Biochemist: A loop tryptophan, followed directly by a lysine and a proline, is the landmark of this site on a HAD-IA family hydrolase from Catenulispora.

The target sequence is: MPRLALFDLDDTLISSKGAFIAWIEQVVAEHGVGGDALGFLEKEHVYWTGSPDDAFRGVADYFGLSADPAELMRDYRLRMVDLLVTYPGVAEGLEALRDAGWRIGIVTNGYGDFQNTKIDAVGLRAYVDVVCVSDVEGTWKPESKIFELASDRAGAPLEGGWMVGDSLGADIAGGNGVGMHTAWLHHGRPLPSALAGDPQPEHVIEHTAEAFDLILGRP

The starting minibinder, 67 residues long, is: MFPFDFYFDELALSYPLEEFKKEFAKVLEANVKDHEKHPELFPMTLESLKEMFDTQYKYYVGWYERQ

The two are predicted to dock like this:
Amino acid sequence: MPRLALFDLDDTLISSKGAFIAWIEQVVAEHGVGGDALGFLEKEHVYWTGSPDDAFRGVADYFGLSADPAELMRDYRLRMVDLLVTYPGVAEGLEALRDAGWRIGIVTNGYGDFQNTKIDAVGLRAYVDVVCVSDVEGTWKPESKIFELASDRAGAPLEGGWMVGDSLGADIAGGNGVGMHTAWLHHGRPLPSALAGDPQPEHVIEHTAEAFDLILGRP
Amino acid sequence: MFPFDFYFDELALSYPLEEFKKEFAKVLEANVKDHEKHPELFPMTLESLKEMFDTQYKYYVGWYERQ
Repeated sequence: MPRLALFDLDDTLISSKGAFIAWIEQVVAEHGVGGDALGFLEKEHVYWTGSPDDAFRGVADYFGLSADPAELMRDYRLRMVDLLVTYPGVAEGLEALRDAGWRIGIVTNGYGDFQNTKIDAVGLRAYVDVVCVSDVEGTWKPESKIFELASDRAGAPLEGGWMVGDSLGADIAGGNGVGMHTAWLHHGRPLPSALAGDPQPEHVIEHTAEAFDLILGRP
Repeated sequence: MFPFDFYFDELALSYPLEEFKKEFAKVLEANVKDHEKHPELFPMTLESLKEMFDTQYKYYVGWYERQ
């Protein structure tokens, strides 16, 4: 029986934060204003907090832009897909897993056309055996059903498989709930002691490429 | 832009249950209002948005109950 490796998409295989930074840099240059994207993110903590209107209002206010938040959001959605890149080592690591006989899946909480467009734009389609997008499947991480669908379609069992992701509540809780090994990409966040039962990750990693070494049993 | 990945982890890790419920409700309300104002900017229906929030709410509340 082949073994199963499941991955979250955004900020696990692809750098959605990096695309947002690149977009801000383009907008800043186009408007001829000062400031930098990293300074914004450090000050505002606005990447994926609150509502979209709050987030894009924060961008406009910080950089002194005249565009309204809805226009900025519309522009971001149009451009961000072309700004996405995979994290270092992702393509090589996925290829190594396939060469070792692993079945590979993407399990992502998101919306069908958008998530699939991201996967195609960065060239990940060729490396994966299955893609489960929550909106399309009618089930969301951490619910067991989306992991079971990925397992069934990949033809590989959940037991002895891996779930790699950046969300404690979706990826780690979900993977633990179906008996998978788990690796949590922390993105600079501490693992709180209050989670010392559930959803505690089996492994805590700093870079996505570390997940491939763990899965392949490399020291 | 979807607020649930890092934000809900942060809320659940930072606040006791009652404050979590309060902040979660604020974020849901703000997203519903944004969806009503600019539905064309959201890649999902309002119903799907609410379902996502409900699913996340249930799992994070369950986490508190196990603590």

How do they fit together?

Structural biologist: All structures and binding effects here are computed predictions, with no laboratory measurement behind them. That tryptophan, target W140, meets the binder's third helix. The first helix lies against target S167 to G169, the second against G50 to D53, and the loop after the second reaches A70 to R77 and Y111. Each round makes a substitution in the template, meaning the best design so far.

Biochemist: What does E51K do?

Structural biologist: Binder E51, in the third helix, only grazes target W140. The substitution is computed to be favorable and enters the template. K51 rests against the tryptophan, although the binder loses Y7's contact with target T49 and W63's hydrogen bond to target D198. Lysine's long, positively charged side chain probably suits an aromatic ring better than an acid does.

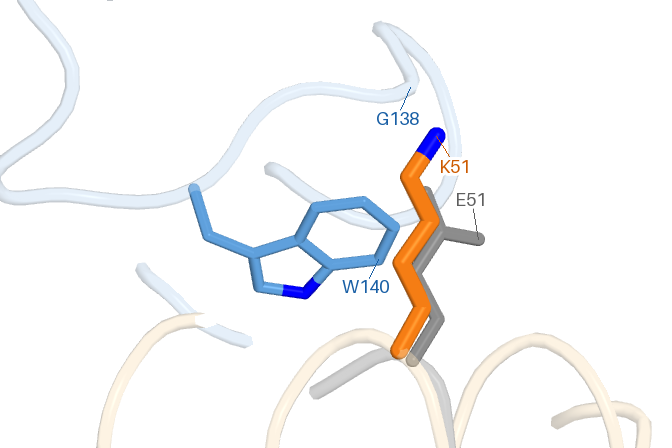
E51K near target G138 and W140, with the old side chain gray, the new one orange and target residues blue. Only one of the repeated predictions is pictured each time, with dashes for its possible hydrogen bonds; the discussion ignores those that don't recur across predictions.

Biochemist: And P43Q, in the loop after the second helix?

Structural biologist: Binder P43 leans on target Y111. The prediction is about level, so the template keeps proline. The binder shifts, and Q43 contacts target R77 and F114 while forming a backbone-to-backbone hydrogen bond with Y111. Losses elsewhere, including binder D5's hydrogen bond to target N109, may cancel those gains.

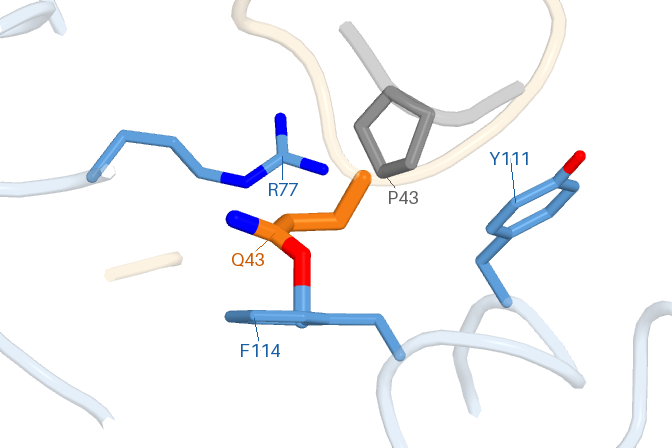
P43Q with target R77, Y111 and F114.

Biochemist: What about D34N?

Structural biologist: Binder D34, in the second helix, hydrogen-bonds to target S51 and the backbone of D53, despite D53's like charge. The variant is far less likely to bind, by the model, and has no reliable placement. Those hydrogen bonds may depend on a carboxylate and matter more than the repulsion.

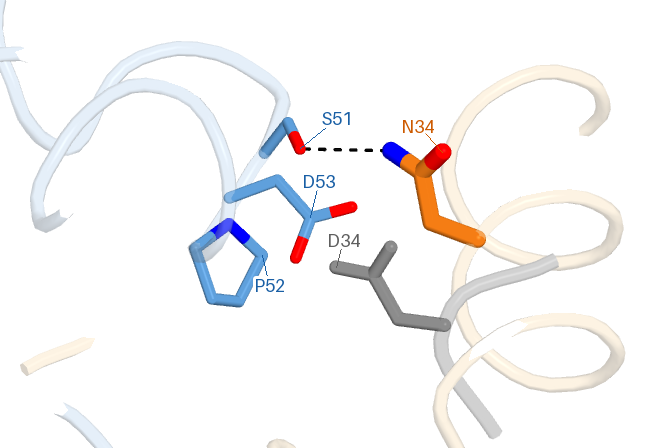
D34N with target S51, P52 and D53.

Biochemist: How does A30R fare, one turn earlier?

Structural biologist: Binder A30 just brushes target S51 and D54. Arginine comes out far behind in the prediction, leaving no dependable structure to inspect. It could in principle pair with D54, but there may be too little room for it.

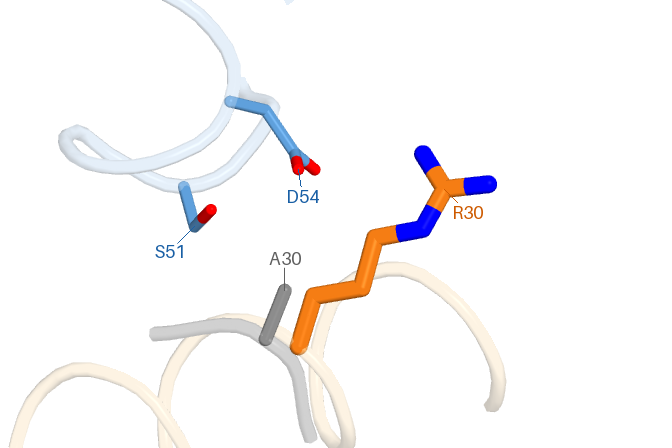
A30R beside target S51 and D54.

Biochemist: What happens with Q67V?

Structural biologist: Q67, the binder's C-terminal residue, rests on target A196. The substitution is computed to be unfavorable. Valine only skims target L195, A196 and G197, so its short, branched side chain may fit this surface less well.

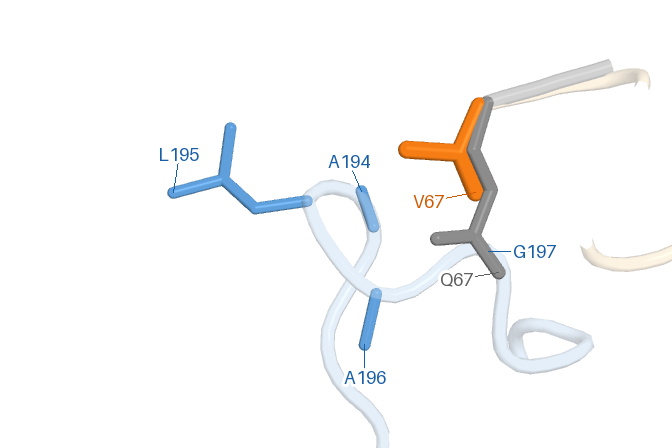
Q67V with target A194, L195, A196 and G197.

Biochemist: And F4R, in the first helix?

Structural biologist: Binder F4 makes only glancing contact with target G50 and Y111. This variant comes out behind in the prediction. R4 reaches target W48, while binder F2 leaves target P52 and binder M1 moves onto it. That rearrangement may be costly, though the contacts give no clear cause.

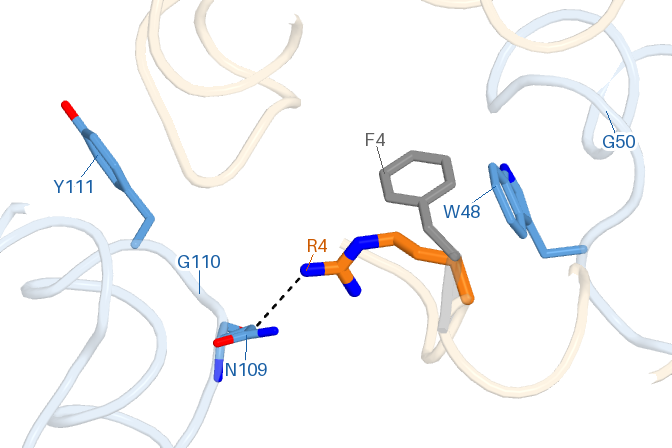
F4R with target W48, G50, N109, G110 and Y111.

Biochemist: Back at the C-terminus, what does Q67H do?

Structural biologist: The template still has Q67 against target A196. With histidine it is less likely to bind, by the model. H67 hydrogen-bonds to the backbone of target G197, but binder D5 loses target N109 and A170, and binder Y60 loses target G169. The local gain apparently fails to cover those losses.

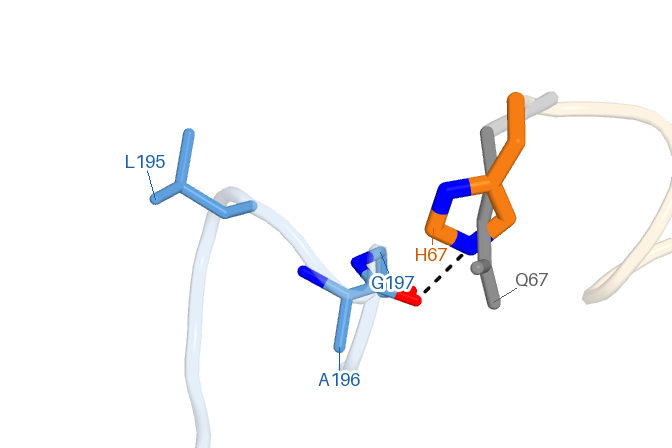
Q67H beside target L195, A196 and G197.

Biochemist: How about Y59R?

Structural biologist: Binder Y59, in the third helix, nestles against target P142, G169 and A173. Arginine is computed to be strongly unfavorable, and the binder's position becomes uncertain. That small, largely nonpolar patch probably suits a flat ring much better than a flexible, charged chain.

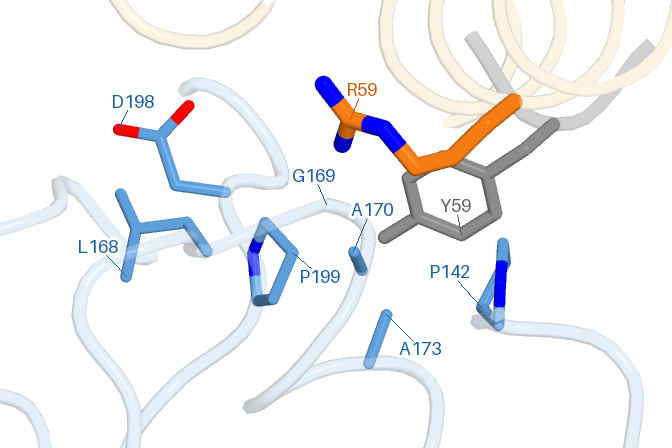
Y59R among target residues including P142, G169 and A173.

Biochemist: What comes of F6V?

Structural biologist: Binder F6, in the first helix, lies against target R189. Valine comes out ahead in the prediction and joins K51 in the template. V6 contacts target D166 and S167, and binder Y7 regains target T49. A compact, uncharged side chain may let this helix settle more comfortably.

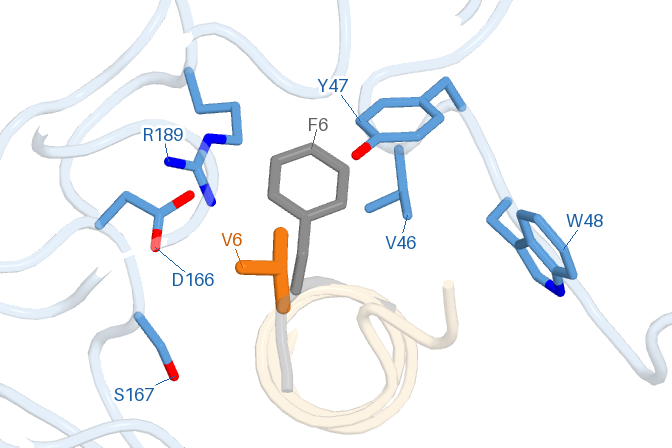
F6V with target W48, D166, S167, R189 and their neighbors.

Biochemist: And D9F, in the same helix?

Structural biologist: Binder D9 hydrogen-bonds to target S167 and the backbone of L168 and G169. The variant is much less likely to bind, by the model. F9 touches target L168, P192 and L195, but its ring cannot make those bonds, and binder V6 and Y60 lose contacts too. Nonpolar packing seems a poor substitute for a carboxylate held by backbone amides.

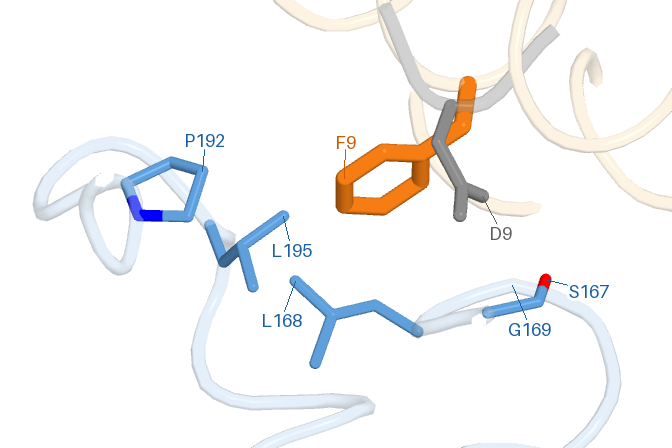
D9F with target S167, L168, G169, P192 and L195.

Biochemist: What does L41F change?

Structural biologist: Binder L41, in the loop after the second helix, fits against target A70, M73 and R74, and its backbone hydrogen-bonds to R77. Phenylalanine is computed to be unfavorable. It keeps all but the R74 contact, while hydrogen bonds from binder D34 to target S51 and binder S48 to target D135 disappear. The bulkier ring may nudge the surrounding interface out of place.

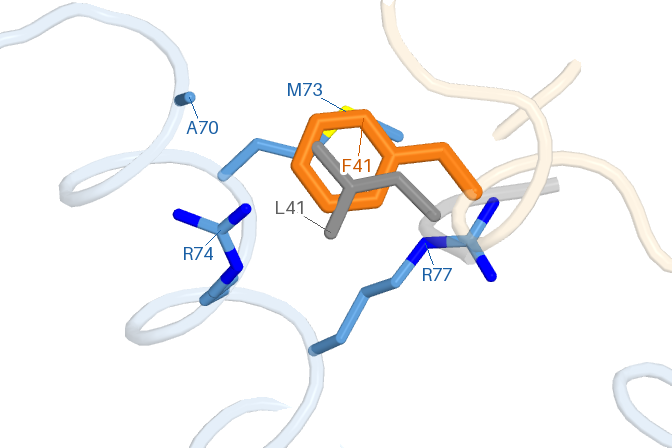
L41F against target A70, M73, R74 and R77.

Biochemist: Returning to position 6, what about V6D?

Structural biologist: Binder V6 sits against target D166 and S167. Aspartate comes out behind in the prediction, so valine stays. D6 forms a salt bridge with target R189 but also approaches target D11 and D166, whose repulsion probably outweighs it.

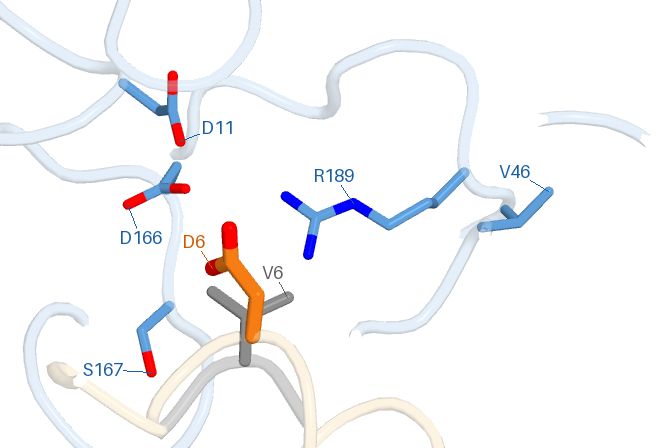
V6D with target D11, V46, D166, S167 and R189.

Biochemist: How does the M44Q round go?

Structural biologist: Binder M44, a loop residue, contacts target Y111. With glutamine the design is more likely to bind, by the model, and becomes the template. Q44 still lies on Y111, and binder Y7 gains target G50. A polar amide may suit the tyrosine's surroundings, but the contacts change too little to settle the reason.

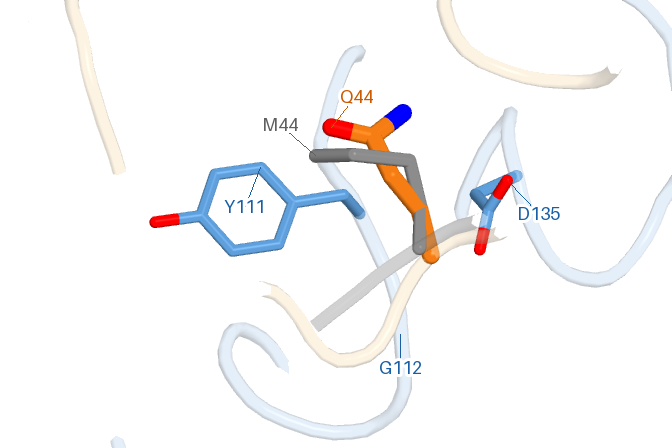
M44Q near target Y111, G112 and D135.

Biochemist: And F2I, near the N-terminus?

Structural biologist: Binder F2 touches target W48 and P52. The predicted result is essentially unchanged, and phenylalanine is retained. I2 contacts target Y47 and W48, while binder R66 gains a salt bridge with target D198. One hydrophobic arrangement seems about as good as the other.

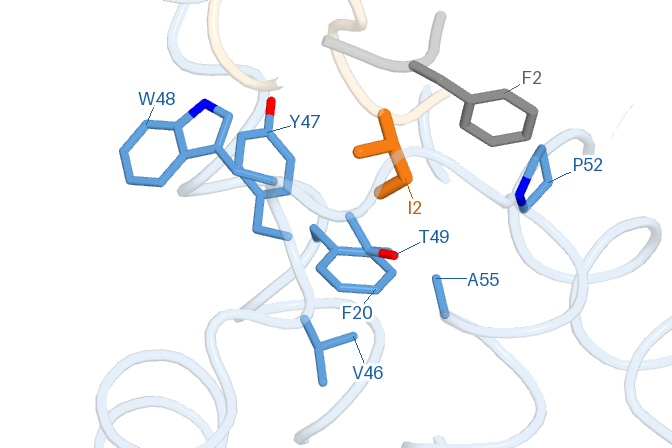
F2I among target residues including Y47, W48 and P52.

Biochemist: What happens with D34Y?

Structural biologist: Binder D34 still holds target S51 and the D53 backbone through hydrogen bonds. Tyrosine comes out far behind in the prediction. It lies against target P52 and D53 without those bonds, and binder M1, F2 and Y7 lose contacts. Together with D34N, this suggests that the position needs aspartate's small, charged hydrogen-bond acceptor.

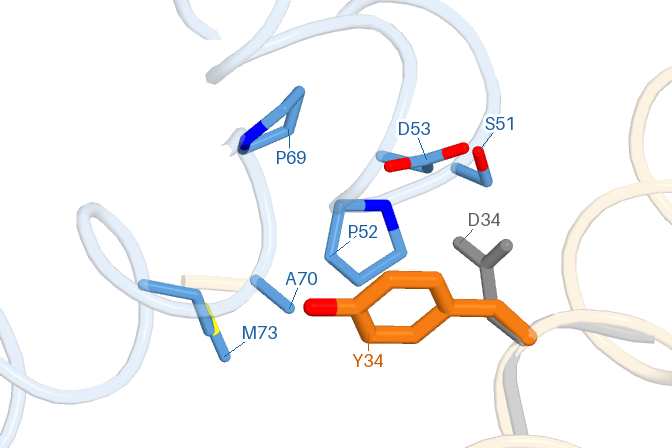
D34Y among target residues including S51, P52 and D53.

Biochemist: What about Y60Q?

Structural biologist: Binder Y60, in the third helix, covers target G169. The substitution is computed to be unfavorable. Q60 hardly reaches the glycine, and the binder shifts, rearranging its N-terminal contacts. Glycine leaves the backbone exposed, and a broad ring probably covers it better than a narrow, polar chain.

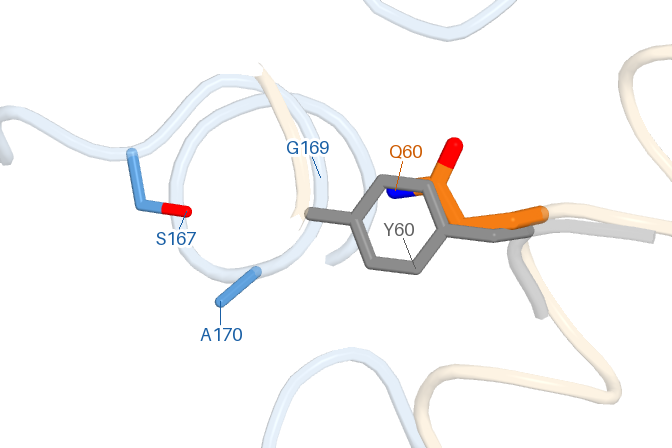
Y60Q with target S167, G169 and A170.

Biochemist: And V27H, in the second helix?

Structural biologist: Binder V27 rests on target G50. Histidine comes out roughly even in the prediction and is not carried forward. It keeps that contact and adds a hydrogen bond to the G50 backbone, but binder F2, P3 and Y7 lose contacts along the same stretch of target, perhaps offsetting the bond.

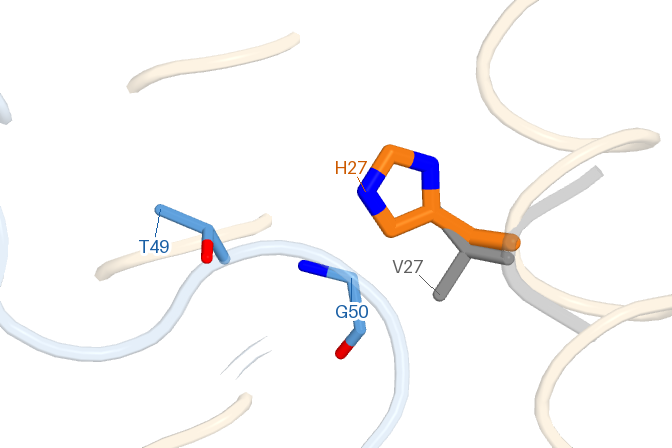
V27H beside target T49 and G50.

Biochemist: What does Y60W do?

Structural biologist: The template's Y60 still lies over target G169. Tryptophan is computed to be favorable and is kept. W60 stays on the glycine, while target D198 gains a backbone hydrogen bond from binder W63 and a salt bridge with binder R66. Binder T55 loses its hydrogen bond to target E143, and W63 leaves target P199. Given Y60Q, a broad aromatic face probably helps seat this helix.

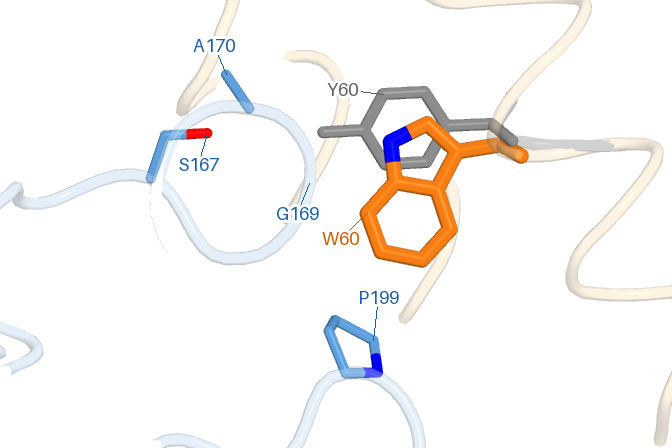
Y60W with target S167, G169, A170 and P199.

Biochemist: Which design is best overall?

Structural biologist: The one carrying E51K, F6V, M44Q and Y60W. It comes out far ahead of the start in the prediction, with a confidently modelled interface.

Its sequence is: MFPFDVYFDELALSYPLEEFKKEFAKVLEANVKDHEKHPELFPQTLESLKKMFDTQYKYWVGWYERQ

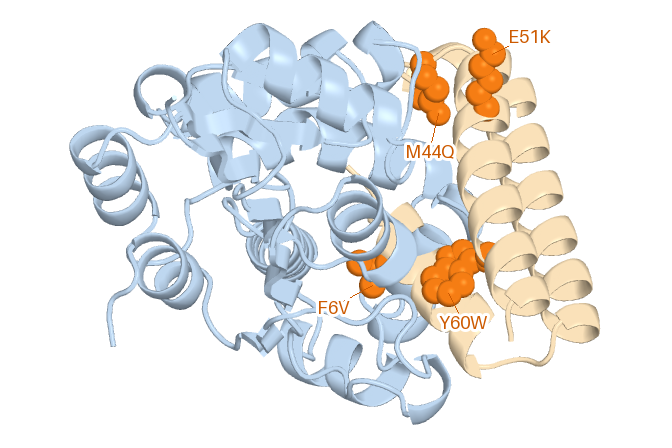
The whole final complex, with the target pale blue, the binder pale orange and side chains that differ from the start as orange spheres.

Biochemist: So what does this target want from a binder?

Structural biologist: The predictions most strongly favor keeping two aspartates and a tyrosine: binder D9 bonded to target S167 through G169, binder D34 bonded to target S51 and D53, and binder Y59 against target P142, G169 and A173.

Around them, they favor a large aromatic at binder position 60 over target G169, a compact, uncharged residue at 6 beside target D166, and lysine at 51 against target W140. In the binder's loop, leucine suits 41, and glutamine suits 44, where it hydrogen-bonds to target Y111 in the final model. Binder positions 2, 27 and 43 each tolerate the one alternative tried.

The predictions argue against replacing either aspartate, putting arginine at binder positions 4, 30 or 59, placing an acid at 6, enlarging 41 to phenylalanine, or trading Q67 for valine or histidine. They give little reward to a new hydrogen bond or salt bridge that displaces existing contacts or brings like charges together.